# Fitting a nanobody to a GNAT family N-acetyltransferase

This site on a GNAT family N-acetyltransferase from Eubacteriales mixes hydrophobic helix side chains with acidic and basic neighbours. A binder has to cover nonpolar surface without stranding charged groups away from water. Every structure here, and every gain, loss or tie, comes from computation rather than measurement.

Target: MEKYRKDALNMGIVIRRAEQEDQSELQRLLKYIAALHHAGRPDIFRSGSSKYDAAQLAEILQDERKPVFVAADETRHVFGYAFCIVRESGGDALLNSRRILYVDDLCVEEQSRGRGLGRALLEEVKKHALFLGAQSVELNVWNFNQSAVSFYEHLGFSVQKSILELPLNPSL

Starting nanobody: QVQLQESGGGLVQAGGSLRLSCAASGNISVNSDMGWYRQAPGKEREFVAAITGKGGTYYADSVKGRFTISRDNAKNTVYLQMNSLKPEDTAVYYCASYYLRYWGQGTQVTVSS

Structure prediction before any mutation:
Amino acid sequence: MEKYRKDALNMGIVIRRAEQEDQSELQRLLKYIAALHHAGRPDIFRSGSSKYDAAQLAEILQDERKPVFVAADETRHVFGYAFCIVRESGGDALLNSRRILYVDDLCVEEQSRGRGLGRALLEEVKKHALFLGAQSVELNVWNFNQSAVSFYEHLGFSVQKSILELPLNPSL
Amino acid sequence: QVQLQESGGGLVQAGGSLRLSCAASGNISVNSDMGWYRQAPGKEREFVAAITGKGGTYYADSVKGRFTISRDNAKNTVYLQMNSLKPEDTAVYYCASYYLRYWGQGTQVTVSS
Repeated sequence: MEKYRKDALNMGIVIRRAEQEDQSELQRLLKYIAALHHAGRPDIFRSGSSKYDAAQLAEILQDERKPVFVAADETRHVFGYAFCIVRESGGDALLNSRRILYVDDLCVEEQSRGRGLGRALLEEVKKHALFLGAQSVELNVWNFNQSAVSFYEHLGFSVQKSILELPLNPSL
Repeated sequence: QVQLQESGGGLVQAGGSLRLSCAASGNISVNSDMGWYRQAPGKEREFVAAITGKGGTYYADSVKGRFTISRDNAKNTVYLQMNSLKPEDTAVYYCASYYLRYWGQGTQVTVSS
């Protein structure tokens, strides 16, 4: 469970919790991933936007239930991140109680891919989930992003459920 | 050399209470993510309770409402207050830090019926 974290450290890259001083680097990567999503589904994702403004990001970085992890060097260059959400659900007549750690957004800088940083970030996410007594680490991945789909499959993720789409002609 | 030391275990009758302590030393600060885990004979180690650096708490469903995790930063110590103890709470209790990278040696809790 420590292999990729140690490999990153050997490259001068630390896997740690994000801090307020990481905001400008986080915004740079958030804009990058937003552009990727827009390119894949422009009917769903706006162009030229970022998921969070500065105040929203500052709130997230202070929120215990929204842990953010970064892969960063000593200059605070951020090579990748994972935005997570602790979720509690179930405990009703139909569903068992579950605690999960949901990965809302995971990004590795394009020029840094192939160095195991995505795996290192997920190692840290998994350790945090285990620390909290969560039953699973869960995420959604857009099907148009086949490299991300393959990445998660190789890490042992399996499909929990699918969202299926039947496109319609709205003018009729 | 010992970075986490549990104490406060023992034999107690069902319905009783115990308070476990985990004293941290060396470079470990309890003002970080700390947790309690337990292992009964022949079973895998399981989550009991966690406290985050900012004070958020999490509990296993089996102990919720009966156990309380807390810390005292001045004493560099984490506590587990265990009330309304049941025989199924019988286990070795472990304190852990730094995303389960540092573990204490454990303290035995035995709850007799």

Numbering runs sequentially along each chain, without an antibody scheme. Residues belong to the nanobody unless marked as the target's.

## Trial 1: Tyr58Val/Tyr99Ile

In CDR2, Tyr58 hydrogen-bonds to target Arg65 and touches target Arg99 and Leu132. In CDR3, Tyr99 lies against target Phe69, Glu124 and Lys127 and hydrogen-bonds to target His128. Replacing both is predicted to weaken binding greatly, so the starting design remains the running best. No reliable complex emerges, and neither edit can be blamed individually.

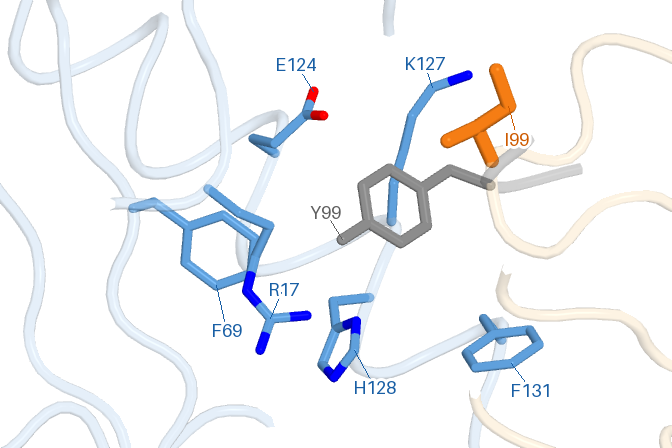
Tyr99Ile overlaid on the earlier pose near target Phe69, Glu124, Lys127 and His128, with the old side chain gray, the new one orange and target residues blue. These views use one predicted model apiece and draw its polar contacts as dashes; some don't hold up in repeat predictions, and the text doesn't count them.

## Trial 2: Thr52Leu/Tyr98Gln

Thr52 in CDR2 hydrogen-bonds to target Glu64, while Tyr98 in CDR3 only grazes target Arg5. Predicted affinity increases, and both edits are carried forward. Leu52 rests against target Glu64 and Phe131, the Gly53 backbone gains a hydrogen bond to that glutamate, and Gln98 has no consistent partner. Added nonpolar contact may outweigh the lost hydroxyl, though neither edit is tested alone.

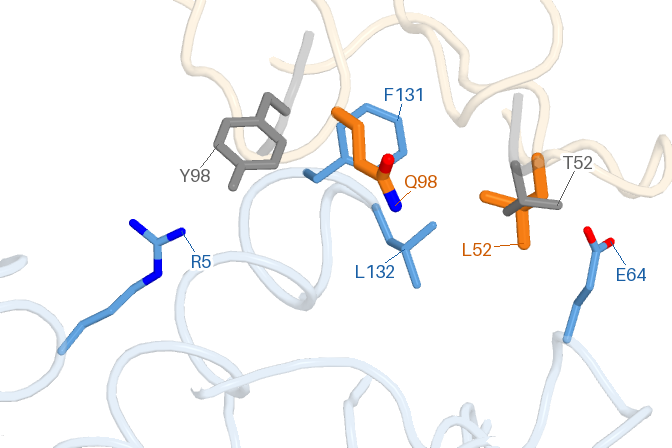
Thr52Leu/Tyr98Gln with target Arg5, Glu64, Phe131 and Leu132.

## Trial 3: Tyr58Val

In the running best, Tyr58 spans target Arg65, Val86, Arg99 and Leu132, hydrogen-bonding to the first. This variant is predicted to bind more weakly and is dropped. Val58 reaches only target Arg99, suggesting that a short branched side chain cannot cover the surface a ring does.

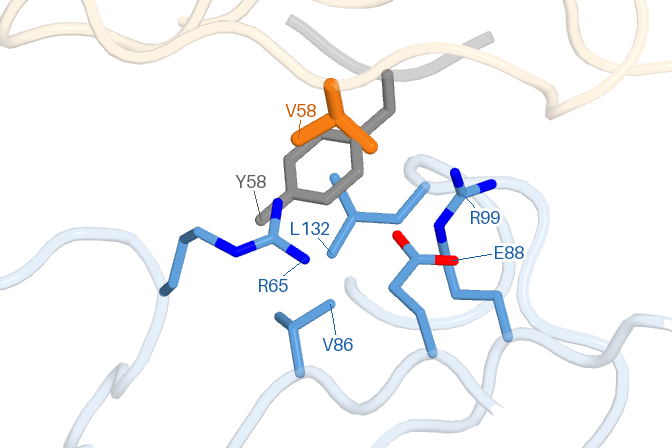
Tyr58Val with target Arg65, Val86, Arg99 and Leu132.

## Trial 4: Asp33Leu

Asp33 in CDR1 touches target Phe131 and sits near the like charge of target Glu64. The edit is predicted to be strongly deleterious and is discarded. Leu33 still meets target Phe131, but the Gly56 backbone loses its hydrogen bond to target Glu64, and Leu100 leaves target Leu130. Removing a repulsion ought to help, so perhaps the small polar aspartate matters for seating the loops.

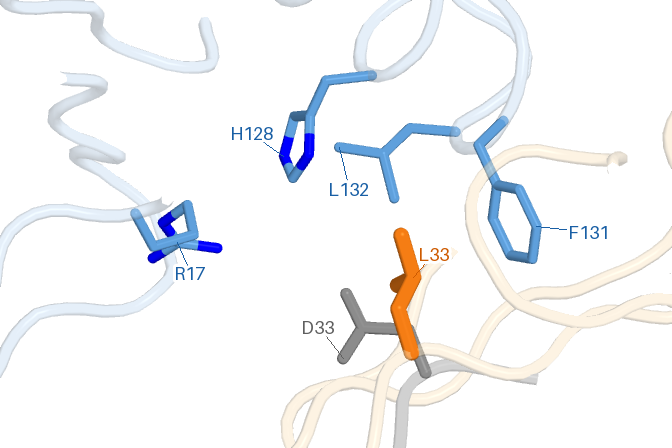
Asp33Leu with target Arg17, His128, Phe131 and Leu132.

## Trial 5: Asp33Leu/Leu52Ala

Asp33 and Leu52 both lie by target Glu64 and Phe131. Predicted affinity decreases sharply, leaving the running best unchanged. The complex has no dependable arrangement to inspect, but shrinking residue 52 evidently fails to rescue Leu33.

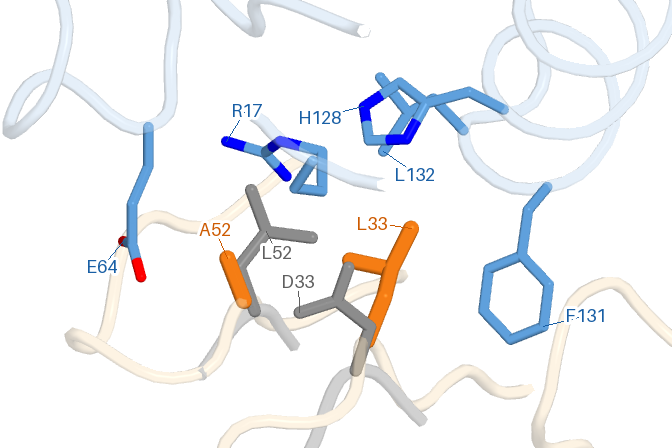
Asp33Leu/Leu52Ala with target Arg17, Glu64, Phe131 and Leu132.

## Trial 6: Asp33Arg/Ala50Met

Asp33 and Ala50, in CDR2, both contact target Phe131. The variant is predicted to bind far worse and is set aside. Its placement is uncertain. Arginine could in principle complement target Glu64, but these long side chains may crowd the phenylalanine.

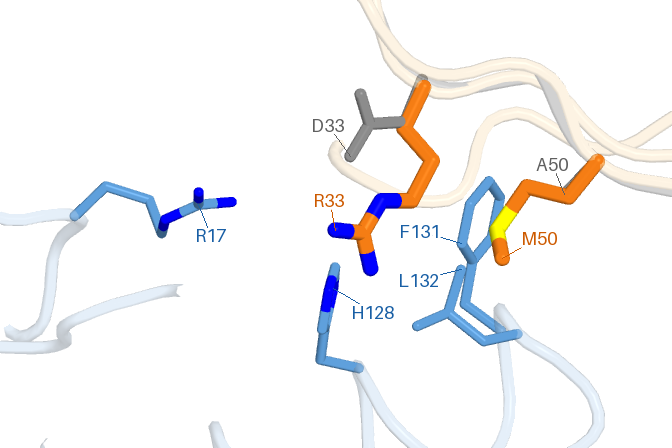
Asp33Arg/Ala50Met overlaid on the earlier pose near target Arg17, His128, Phe131 and Leu132.

## Trial 7: Gly35Asp

Gly35 in CDR1 just brushes target Phe131. The edit is predicted to weaken binding severely and is not kept. No convincing binding mode remains, plausibly because a carboxylate adds both bulk and a poorly solvated charge beside the ring.

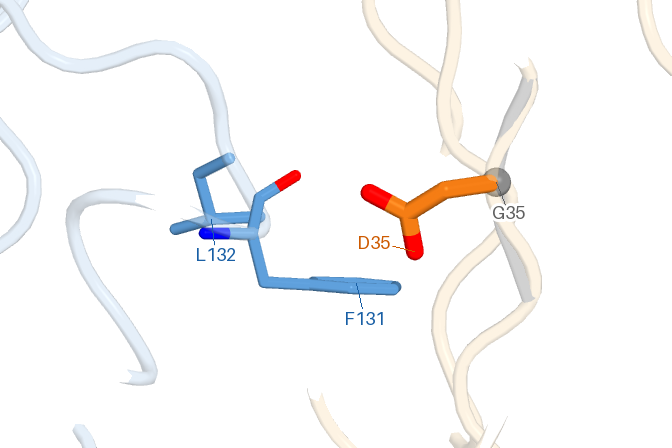
Gly35Asp overlaid on the earlier pose near target Phe131 and Leu132.

## Trial 8: Gly53Ala/Lys54Arg

Both CDR2 residues hydrogen-bond to target Glu64 through their backbones, and Lys54 also bonds to the backbone of target Gln62. The pair is predicted to be roughly neutral, so the running best stands. The bond to target Gln62 disappears, but those to target Glu64 survive, which probably explains the tolerance.

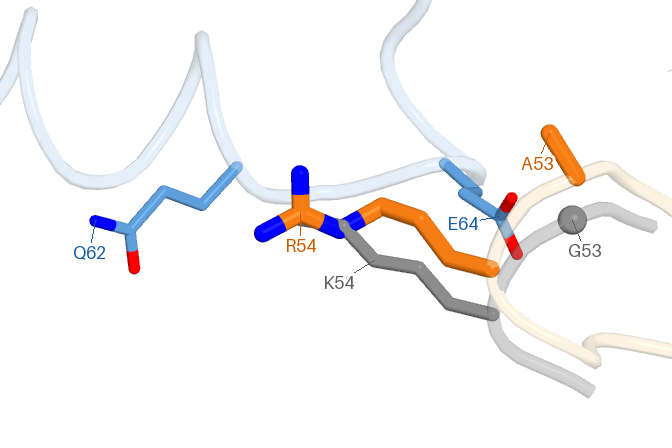
Gly53Ala/Lys54Arg with target Gln62 and Glu64.

## Trial 9: Gly56Arg/Tyr58Phe

Gly56 in CDR2 makes a backbone hydrogen bond to target Glu64, and Tyr58 hydrogen-bonds to target Arg65 while covering the adjacent patch. This variant is predicted to bind more tightly and becomes the running best. Arg56 keeps the backbone bond and lies along target Glu64 and Arg65, despite the latter's like charge. Phe58 retains target Val86, Arg99 and Leu132. The hydroxyl seems dispensable here, and arginine may add useful surface, but their contributions cannot be separated.

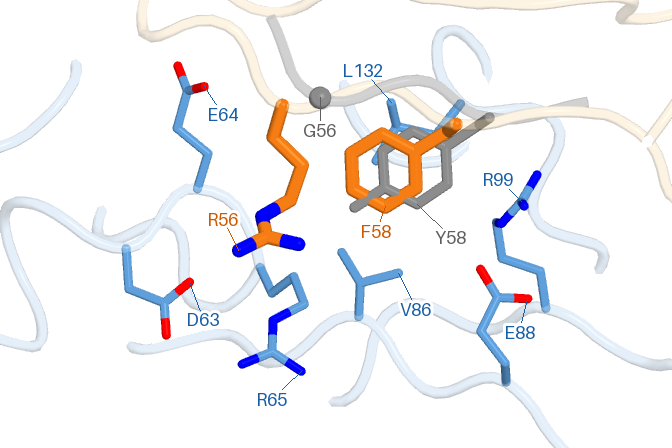
Gly56Arg/Tyr58Phe with target Asp63, Glu64, Arg65, Val86, Arg99 and Leu132.

## Trial 10: Asp33Met/Leu100Ile

Asp33, still against target Phe131, now shows a salt bridge to target Arg17. Leu100 in CDR3 touches target Leu130 and Phe131. Predicted affinity decreases steeply, and both edits are dropped. Met33 contacts target His128 and Phe131, while Ile100 finds no lasting partner. The lost salt bridge is a plausible cause, though CDR3 loses contacts too.

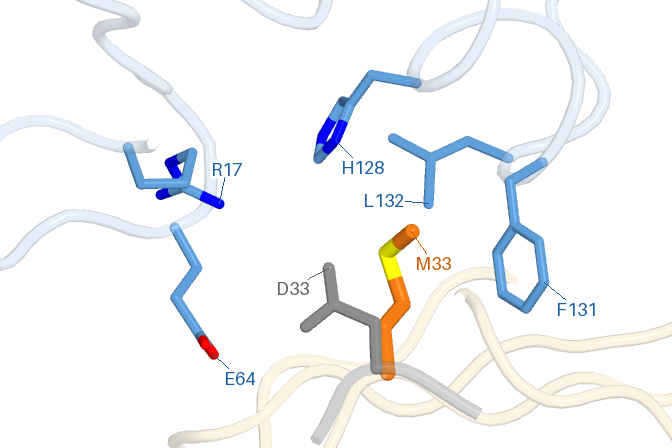
Asp33Met with target Arg17, Glu64, His128 and Phe131.

## Trial 11: Tyr99Pro

Tyr99 currently hydrogen-bonds to target Glu124 and leans on target Lys127. Proline is predicted to strengthen binding and joins the running best. Pro99 makes no stable contact itself, and Leu100 lets go of the target. However, Gln98 gains a hydrogen bond to target His128, framework Tyr37 meets the side of target Phe131, and Arg101 settles against target Lys127. Proline's restricted backbone may favor a better CDR3 shape.

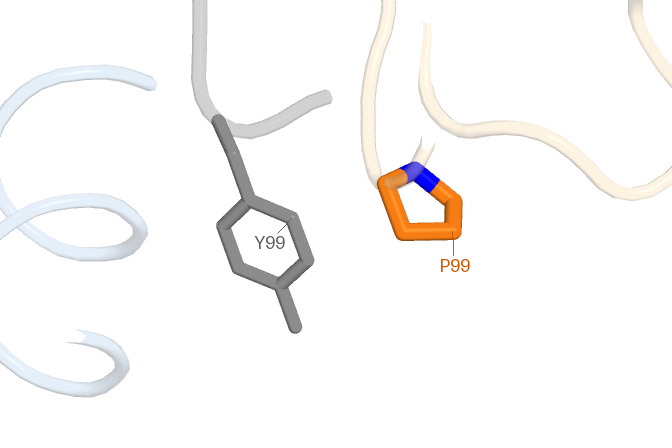
Tyr99Pro with the old binder overlaid on the new pose and no target residue near enough to draw.

## Trial 12: Ser97Thr/Arg101Ser

In CDR3, Ser97 skims target Phe131, and Arg101 forms a salt bridge with target Glu124 near target Arg5 and Lys127. Predicted affinity is essentially unchanged, and the edits are not retained. Thr97 stays marginal, Ser101 disengages, and the Pro99 backbone bonds to target Lys127. Losing attraction and repulsion together may roughly balance out.

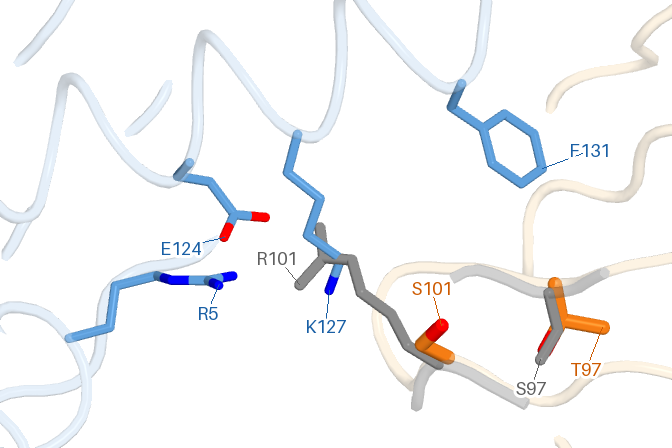
Ser97Thr/Arg101Ser with target Arg5, Glu124, Lys127 and Phe131.

## Trial 13: Asp33Tyr/Leu52Phe

Asp33 pairs with target Arg17 beside target Phe131, while Leu52 touches target Glu64 and Leu132. The variant is predicted to bind much more weakly and is discarded. It cannot be placed reliably. The rings may overfill the space, and tyrosine cannot supply the salt bridge.

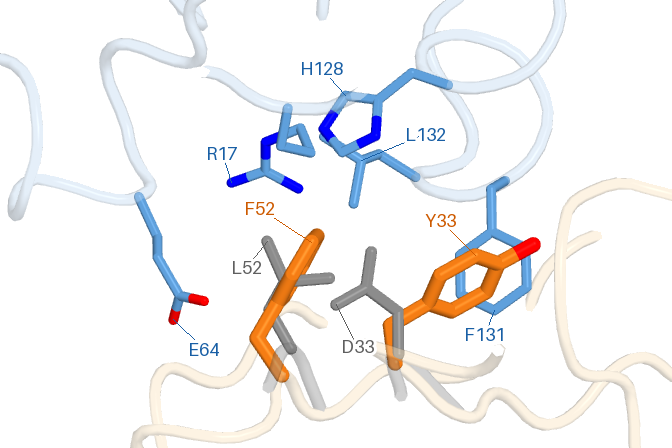
Asp33Tyr/Leu52Phe overlaid on the earlier pose near target Arg17, Glu64, Phe131 and Leu132.

## Trial 14: Ala50Pro

Ala50 sits against target Phe131. This edit is predicted to be deleterious, and alanine stays. Pro50 touches both target Phe131 and Leu132, so the contacts do not explain the loss. Proline may instead disturb the nanobody's beta strand.

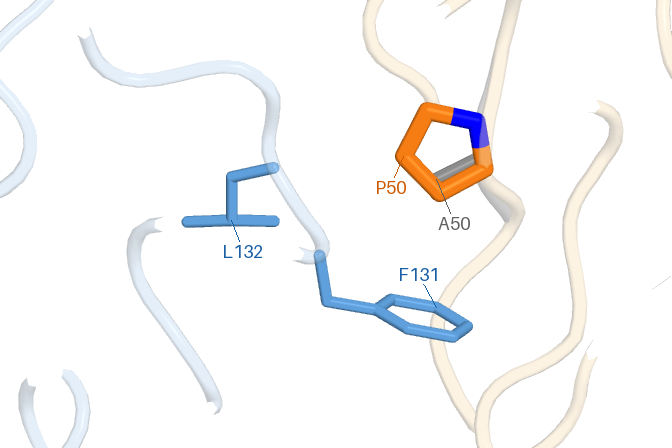
Ala50Pro with target Phe131 and Leu132.

## Trial 15: Phe58Lys/Gln98Trp

Phe58 covers target Arg65, Val86, Arg99 and Leu132, while Gln98 hydrogen-bonds to target His128 and touches target Phe131. The pair is predicted to weaken binding drastically and is rejected. No trustworthy complex results. Lysine would put positive charge between target arginines, and tryptophan may be too bulky, so either could be responsible.

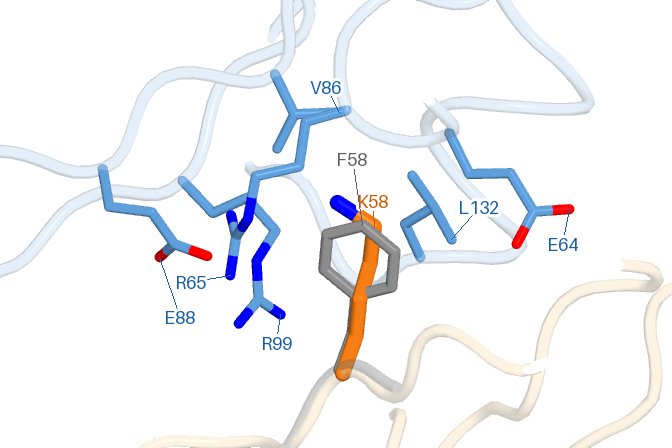
Phe58Lys overlaid on the earlier pose near target Arg65, Val86, Arg99 and Leu132.

## What this target wants

The best design, from trial 11, carries Thr52Leu/Gly56Arg/Tyr58Phe/Tyr98Gln/Tyr99Pro and is predicted to bind far better than the start.

Final nanobody: QVQLQESGGGLVQAGGSLRLSCAASGNISVNSDMGWYRQAPGKEREFVAAILGKGRTFYADSVKGRFTISRDNAKNTVYLQMNSLKPEDTAVYYCASQPLRYWGQGTQVTVSS

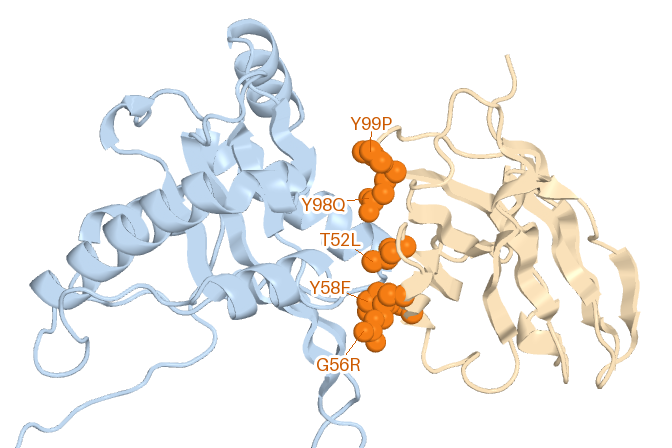
The final complex, with the target pale blue, the nanobody pale orange and side chains that differ from the start as orange spheres.

The predictions favor enclosing target Phe131 with Asp33, Tyr37, Phe47, Ala50 and Gln98, leaving Gly35 small. Asp33 also pairs with target Arg17, and every variant replacing it is predicted to bind far worse, although only Asp33Leu isolates the position.

In CDR2, the models favor backbone hydrogen bonds from residues 53 to 56 to target Glu64, with Leu52 alongside. Arg56 adds a salt bridge to target Asp63 in the final model. Position 58 suits an aromatic ring over target Val86, Arg99 and Leu132. In CDR3, proline is favored at 99, next to a Gln98 that hydrogen-bonds to target His128. Positions 53, 54, 97 and 101 appear to tolerate the paired changes tried.

The predictions argue against replacing Asp33, putting a charge at 35 or proline at 50, shrinking the ring at 58 to valine, and probably adding bulk around target Phe131.